# Editing an antibody Fv against DivIVA

The starting design is an antibody Fv modelled against a largely helical surface of DivIVA, a cell division protein from Bacillales. All structures and binding effects described here are predictions, not measurements.

Target sequence: MENKIFTLSEANELLPQLKADLTRLQNLTKQFEKQYMDYQKEKTDFEQAFVAEQGSMDPFFEQESQLEFMKMEADLLIENFARKGVQLKMINPGLIDFPAVLDGEDILICWKEGEERVSHYHGWNDGFAGRKEFPQ

Starting design: VH: EVKLLESGGGLVQPGGSQKLSCAASGFINQALWMSWVRQAPGKGLEWIGEISIAINFKNYTPSLKDKFIISRDNAKNTLYLQMSKVRSEDTALYYCARSKRGRLLYWGQGTTLTVSS VL: DIVMTQAAFSNPVTLGTSASISCRSSKSLERRRGLTYLYWYLQKPGQSPQLLIYQGSNLASGVPDRFSSSGSGTDFTLRISRVEAEDVGVYYCAQSDLFLYTFGGGTKLEIK

Numbering is sequential along each chain. Binder residues are marked VH or VL, and unmarked residues belong to the target.

In CDR-H2, VH I55 and F57 cover the target's T29, F32 and Y36, while VH A54 rests on I91 in a loop. Along another helix, VH W33 packs on K71 and hydrogen-bonds to D75. Salt bridges join VH E50 to K71, VH K100 and R101 to E79, and VL R31 to E68. VL L98 and F99 both lie against L67.

## VH N56Y/K100I with VL F99M

This variant leaves predicted affinity about the same, and the parent sequence stays. VH I100 gives up the salt bridge to E79, while VH Y56, like the asparagine before it, only grazes the target. In CDR-L3, VL M99 keeps Y36 but loses Y39 and L67. New contacts elsewhere, including a salt bridge from VL K27 to D58, may compensate.

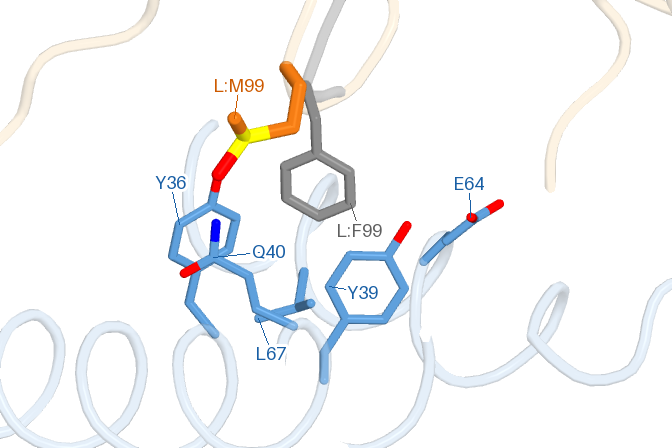
VL F99M beside Y36, Y39 and L67, with the old side chain gray, the new one orange and target residues blue. In every panel, a dashed line is a polar contact in that particular model; only those that persist from model to model count as bonds in the text.

## VL R32I/Y37W

These CDR-L1 edits draw level with the parent sequence in the prediction and are not kept. VL I32 packs on F61, S65 and F69, where arginine only brushed S65. VL W37 trades the tyrosine's hydrogen bond to E68 for packing on M72. The added hydrophobic contact brings no net benefit.

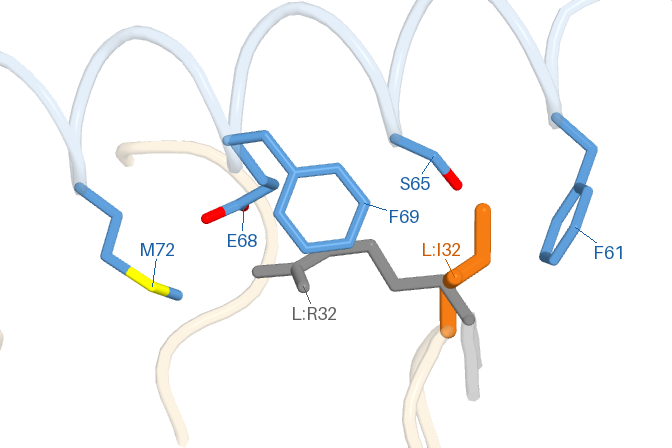
VL R32I near F61, S65 and F69.

## VH Q30K/L32R/N56R

The modelled interaction gets weaker, and the edits are dropped. None of the original residues held the target firmly, and the variant has no reliable pose. The added positive charge may be poorly accommodated, but contacts cannot explain the loss.

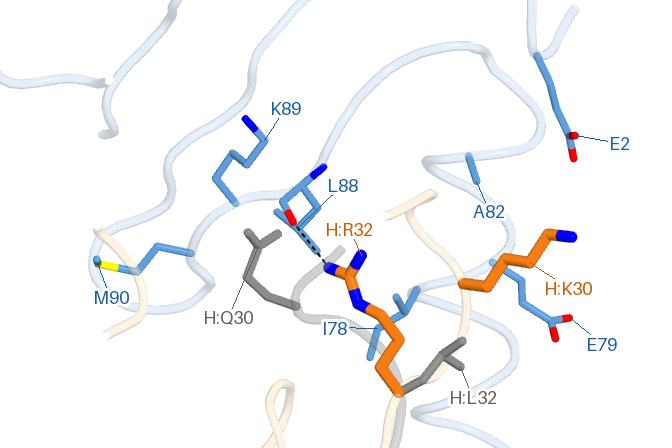
VH Q30K/L32R with I78, E79 and A82.

## VH L32P/A54L

The modelled interface improves, and this variant becomes the parent sequence. In CDR-H1, VH P32 packs on I78, whereas leucine had no steady partner. VH L54 keeps the alanine's contact with I91 and also reaches I78. Better coverage of this hydrophobic patch is a plausible cause, though neither edit is tested alone.

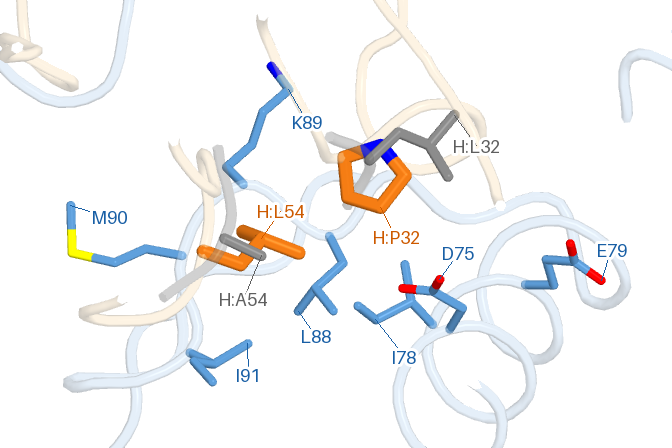
VH L32P/A54L beside I78 and I91.

## VL Y37I/L98A

Predicted affinity holds steady, so the parent sequence is retained. VL I37 loses the tyrosine's faint contacts with E68 and M72, and VL A98 packs on E64 instead of L67 and E68. Neither large side chain appears essential, although VL F99 gains contact with F32 and may offset a loss.

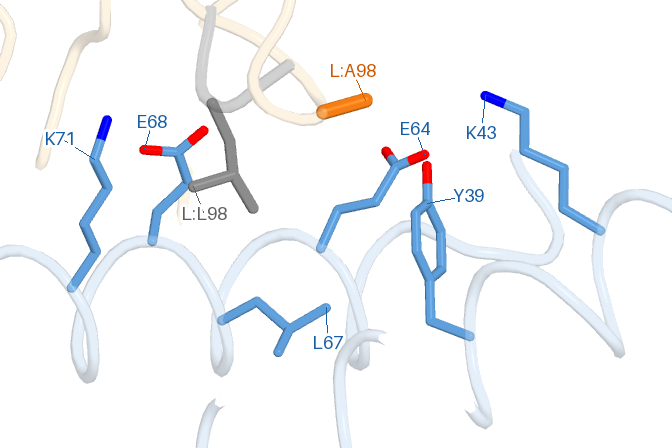
VL L98A near E64, L67 and E68.

## VH F27D/R101G

The prediction shows little difference, and neither edit is carried forward. VH D27 loses the phenylalanine's packing on Q87. Glycine at VH 101, in CDR-H3, removes the salt bridge to E79 and the packing on D75 and L76, suggesting that these contacts contribute little.

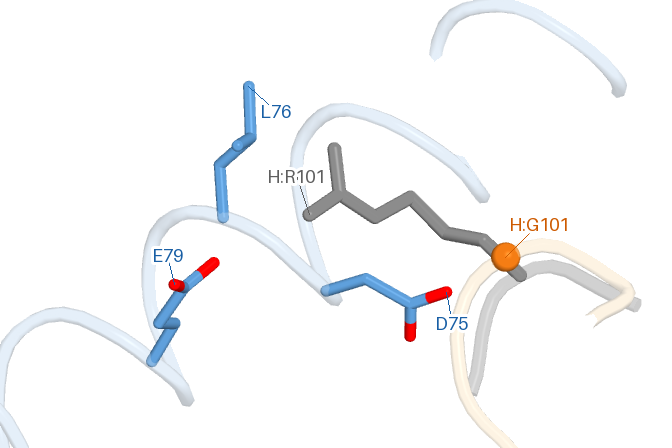
VH R101G beside D75, L76 and E79.

## VH N29Y/I55W with VL L98G

This variant comes out ahead in the prediction and replaces the parent sequence. VH Y29 packs on I78 and A82, whereas asparagine lay against Q87 and L88 and hydrogen-bonded to the V86 backbone. VH W55 keeps T29 and F32, and its broad ring adds E33 and I91. VL G98 exchanges packing on L67 and E68 for a backbone hydrogen bond to K71. Wider aromatic coverage and a closer backbone approach could both contribute.

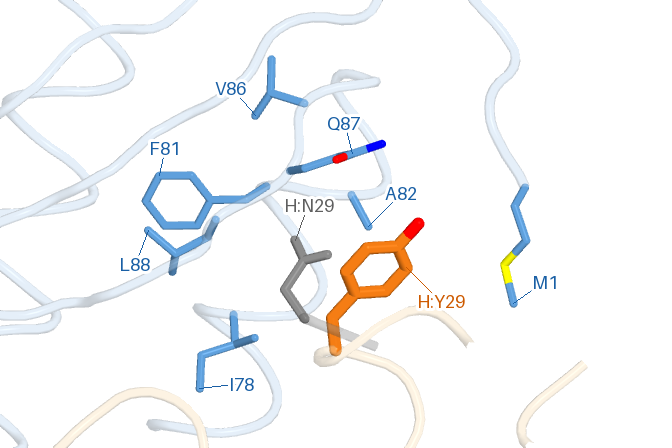
VH N29Y among I78, A82, Q87 and L88.

## VH W55R/K100N

Predicted affinity is much lower, the pose shifts, and the variant is discarded. VH R55 holds none of the tryptophan's partners, VH N100 loses the salt bridge to E79, and VH L54 leaves I78 and L88. Since isoleucine was tolerated at VH 100, the likelier cause is replacing a ring with a charged chain on a largely nonpolar patch.

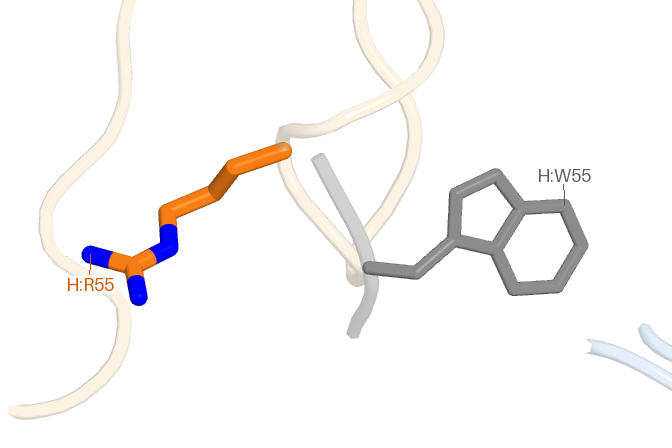
VH W55R, with the old binder laid onto the new pose and no target residue close enough to draw.

## VH Q30V/W33I with VL F99N

The variant falls far behind in the prediction and is set aside. No dependable pose emerges. VH Q30 had no steady contact, but VH W33 packed on K71, and VL F99 on F32, Y36, E64 and L67. Removing both rings probably strips away central packing, though their shares cannot be separated.

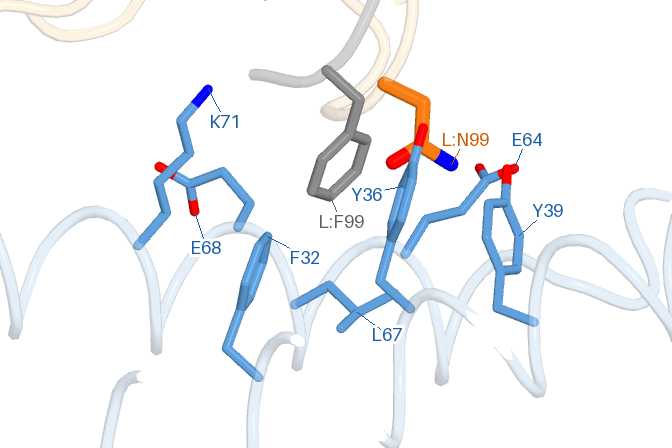
VL F99N near F32, Y36 and L67, with the variant laid onto the earlier design's pose.

## VH F57I with VL G98Y

The modelled interface deteriorates, so the parent sequence stands. VH I57 still packs on F32 and Y36 and adds E33, but it cannot offer aromatic contact. VL Y98 packs on K71 in place of the backbone hydrogen bond. Either edit may disturb the fit, as VH L54 also loses L88 and VH W55 loses I91.

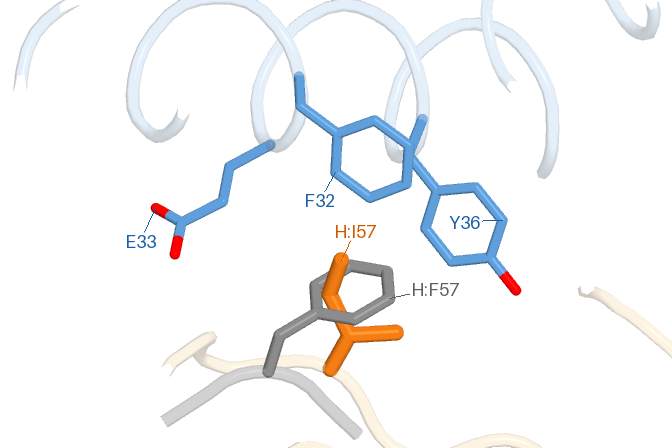
VH F57I against F32, E33 and Y36.

## VH Y29F/P32V

Here the modelled interaction gets much weaker, and the edits are abandoned. The pose shifts and neither new residue holds the target, whereas VH Y29 packed on I78 and A82 and VH P32 grazed D75. CDR-H2 also loses packing on I78 and I91. The proline's rigidity or the tyrosine's hydroxyl may help position CDR-H1.

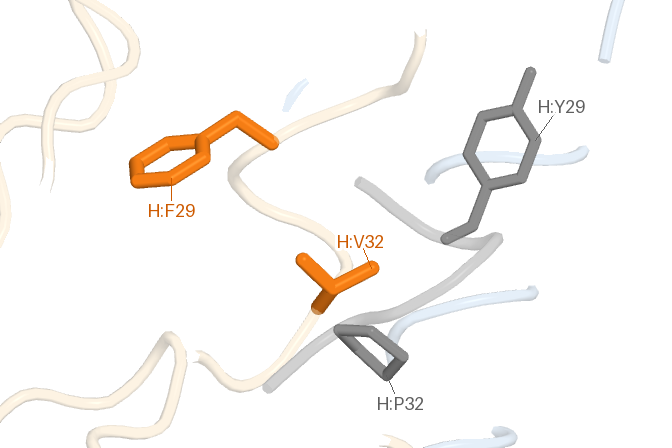
VH Y29F/P32V, with the old binder laid onto the new pose and no target residue within drawing range.

## VH Q30S/A31E

Predicted affinity is higher, and this becomes the parent sequence. Neither original CDR-H1 residue had a steady contact. VH S30 now lightly touches I78, E79 and A82, while VH E31 has no partner. Such faint contacts do not explain the gain.

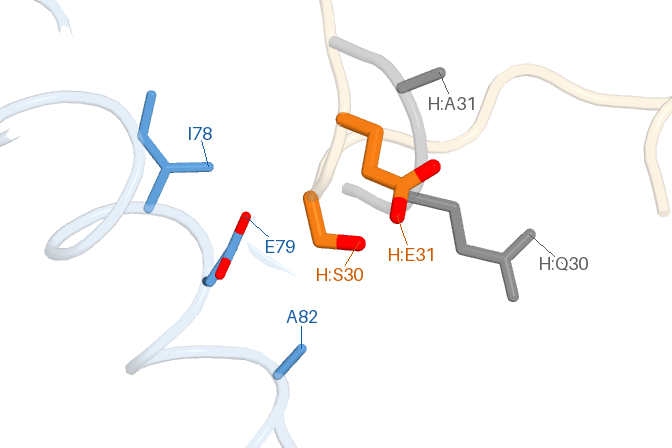
VH Q30S/A31E near I78, E79 and A82, with the old binder laid onto the new pose.

## VH Y29I with VL R31L

This pair comes out behind in the prediction and is not adopted. VH Y29, which by now packs on K89, gives way to an isoleucine against Q87 and L88. VL L31 loses the arginine's packing and salt bridge with E68, and the VL K27 bridge to E64 also disappears. Poorer charge pairing with this acidic helix may matter, as may the missing tyrosine.

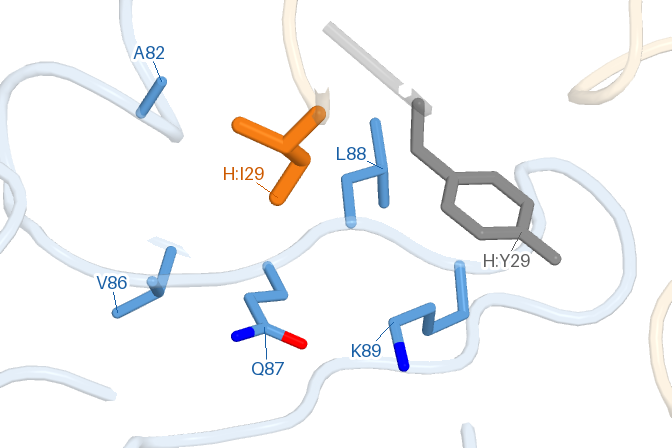
VH Y29I beside Q87, L88 and K89.

## VH S52N with VL Y37A

The modelled interaction gets stronger, and both edits enter the parent sequence. VH N52 brushes I78, where serine had no steady contact. VL A37 gives up the tyrosine's packing and hydrogen bond with E68, while VH W55 gains both kinds of contact with E33. The benefit may therefore be indirect, through a small adjustment in fit.

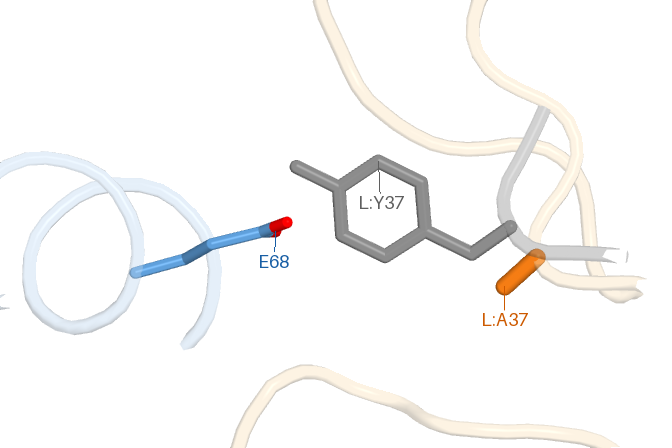
VL Y37A beside E68.

## VL K27R/E30S

Predicted affinity is essentially unchanged, and the edits are not retained. VL R27 keeps the lysine's salt bridge to D58, loses the one to E64 and remains near the like-charged K43. VL S30 grazes F61, as glutamate did. Either basic residue seems to serve at VL 27.

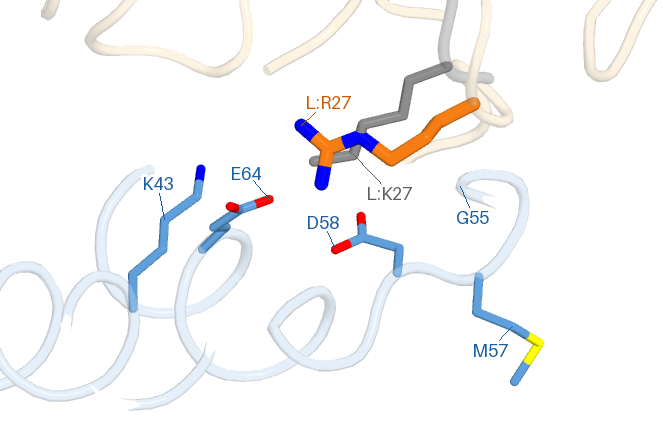
VL K27R among K43, D58 and E64.

## VL R31K/R33K

The modelled interface is about as good as before, leaving the parent sequence in place. VL K31 preserves the salt bridge to E68, suggesting that the charge matters more than the particular side chain. VL K33 loses the arginine's packing on F69 without evident cost.

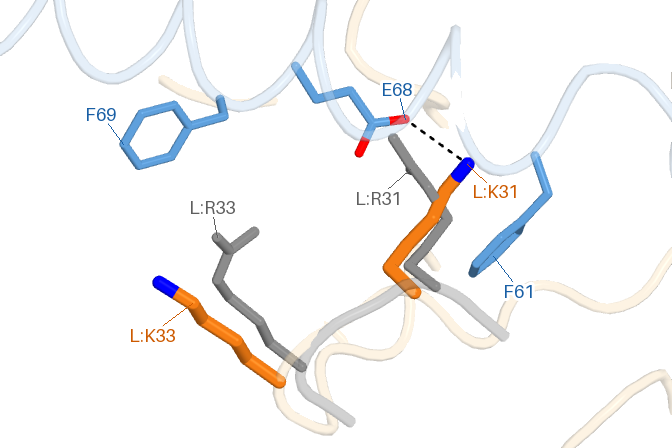
VL R31K/R33K near E68 and F69.

## VH R101D with VL R33M

The variant ties with the parent sequence in the prediction and is not taken up. VH D101 loses the salt bridge to E79 and puts a negative charge near D75. VL M33 leaves F69 and only skims M72. Tolerance of both glycine and aspartate suggests that VH 101 is peripheral.

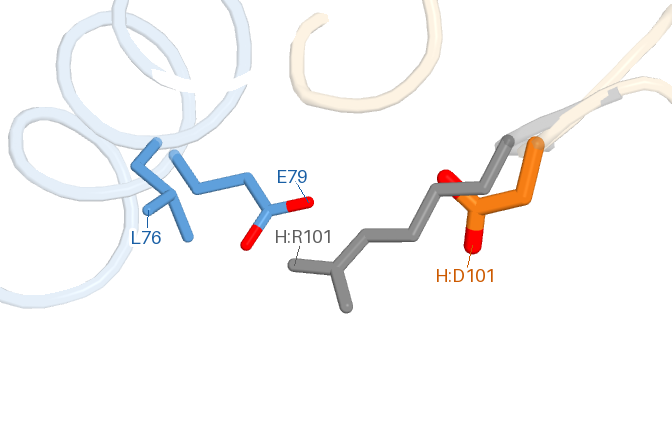
VH R101D beside L76 and E79.

## The resulting design and what the target favors

The best design carries VH N29Y/Q30S/A31E/L32P/S52N/A54L/I55W and VL Y37A/L98G. It comes out far ahead of the starting design in the prediction, with a confidently modelled interface.

Final design: VH: EVKLLESGGGLVQPGGSQKLSCAASGFIYSEPWMSWVRQAPGKGLEWIGEINILWNFKNYTPSLKDKFIISRDNAKNTLYLQMSKVRSEDTALYYCARSKRGRLLYWGQGTTLTVSS VL: DIVMTQAAFSNPVTLGTSASISCRSSKSLERRRGLTALYWYLQKPGQSPQLLIYQGSNLASGVPDRFSSSGSGTDFTLRISRVEAEDVGVYYCAQSDGFLYTFGGGTKLEIK

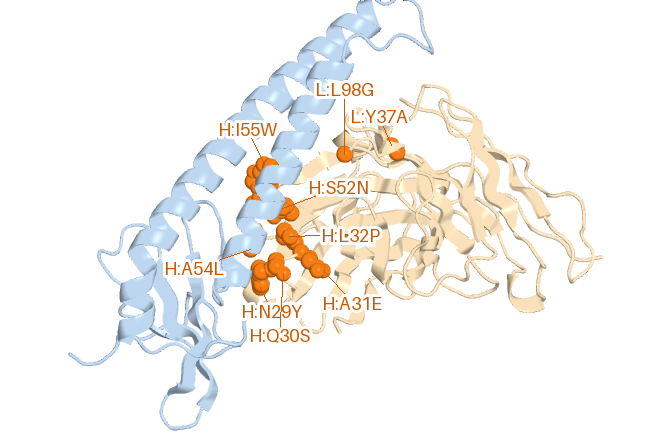
The final complex, with the target pale blue, the binder pale orange and side chains that differ from the start as orange spheres.

Because edits came in groups, preferences at single positions remain inferences. The predictions favor aromatic residues at VH 55, VH 57 and VL 99 over the surface formed by T29, F32, Y36 and L67, although methionine is tolerated at VL 99. They also favor leucine at VH 54, spanning I78, L88, K89 and I91, with VH Y29 and P32 alongside.

Around K71, the favored arrangement combines VH W33, the untested salt bridge from VH E50, and glycine at VL 98, whose backbone forms a hydrogen bond. A basic residue at VL 31 suits E68, and alanine suffices at VL 37. Salt bridges to E79 appear dispensable.

The predictions disfavor variants that put charged or small polar residues at VH 55 or VL 99, remove the ring of VH W33 or F57, or replace VH Y29 or P32. Tyrosine at VL 98, loss of the charge at VL 31, and basic residues added together at VH 30, 32 and 56 are also best avoided.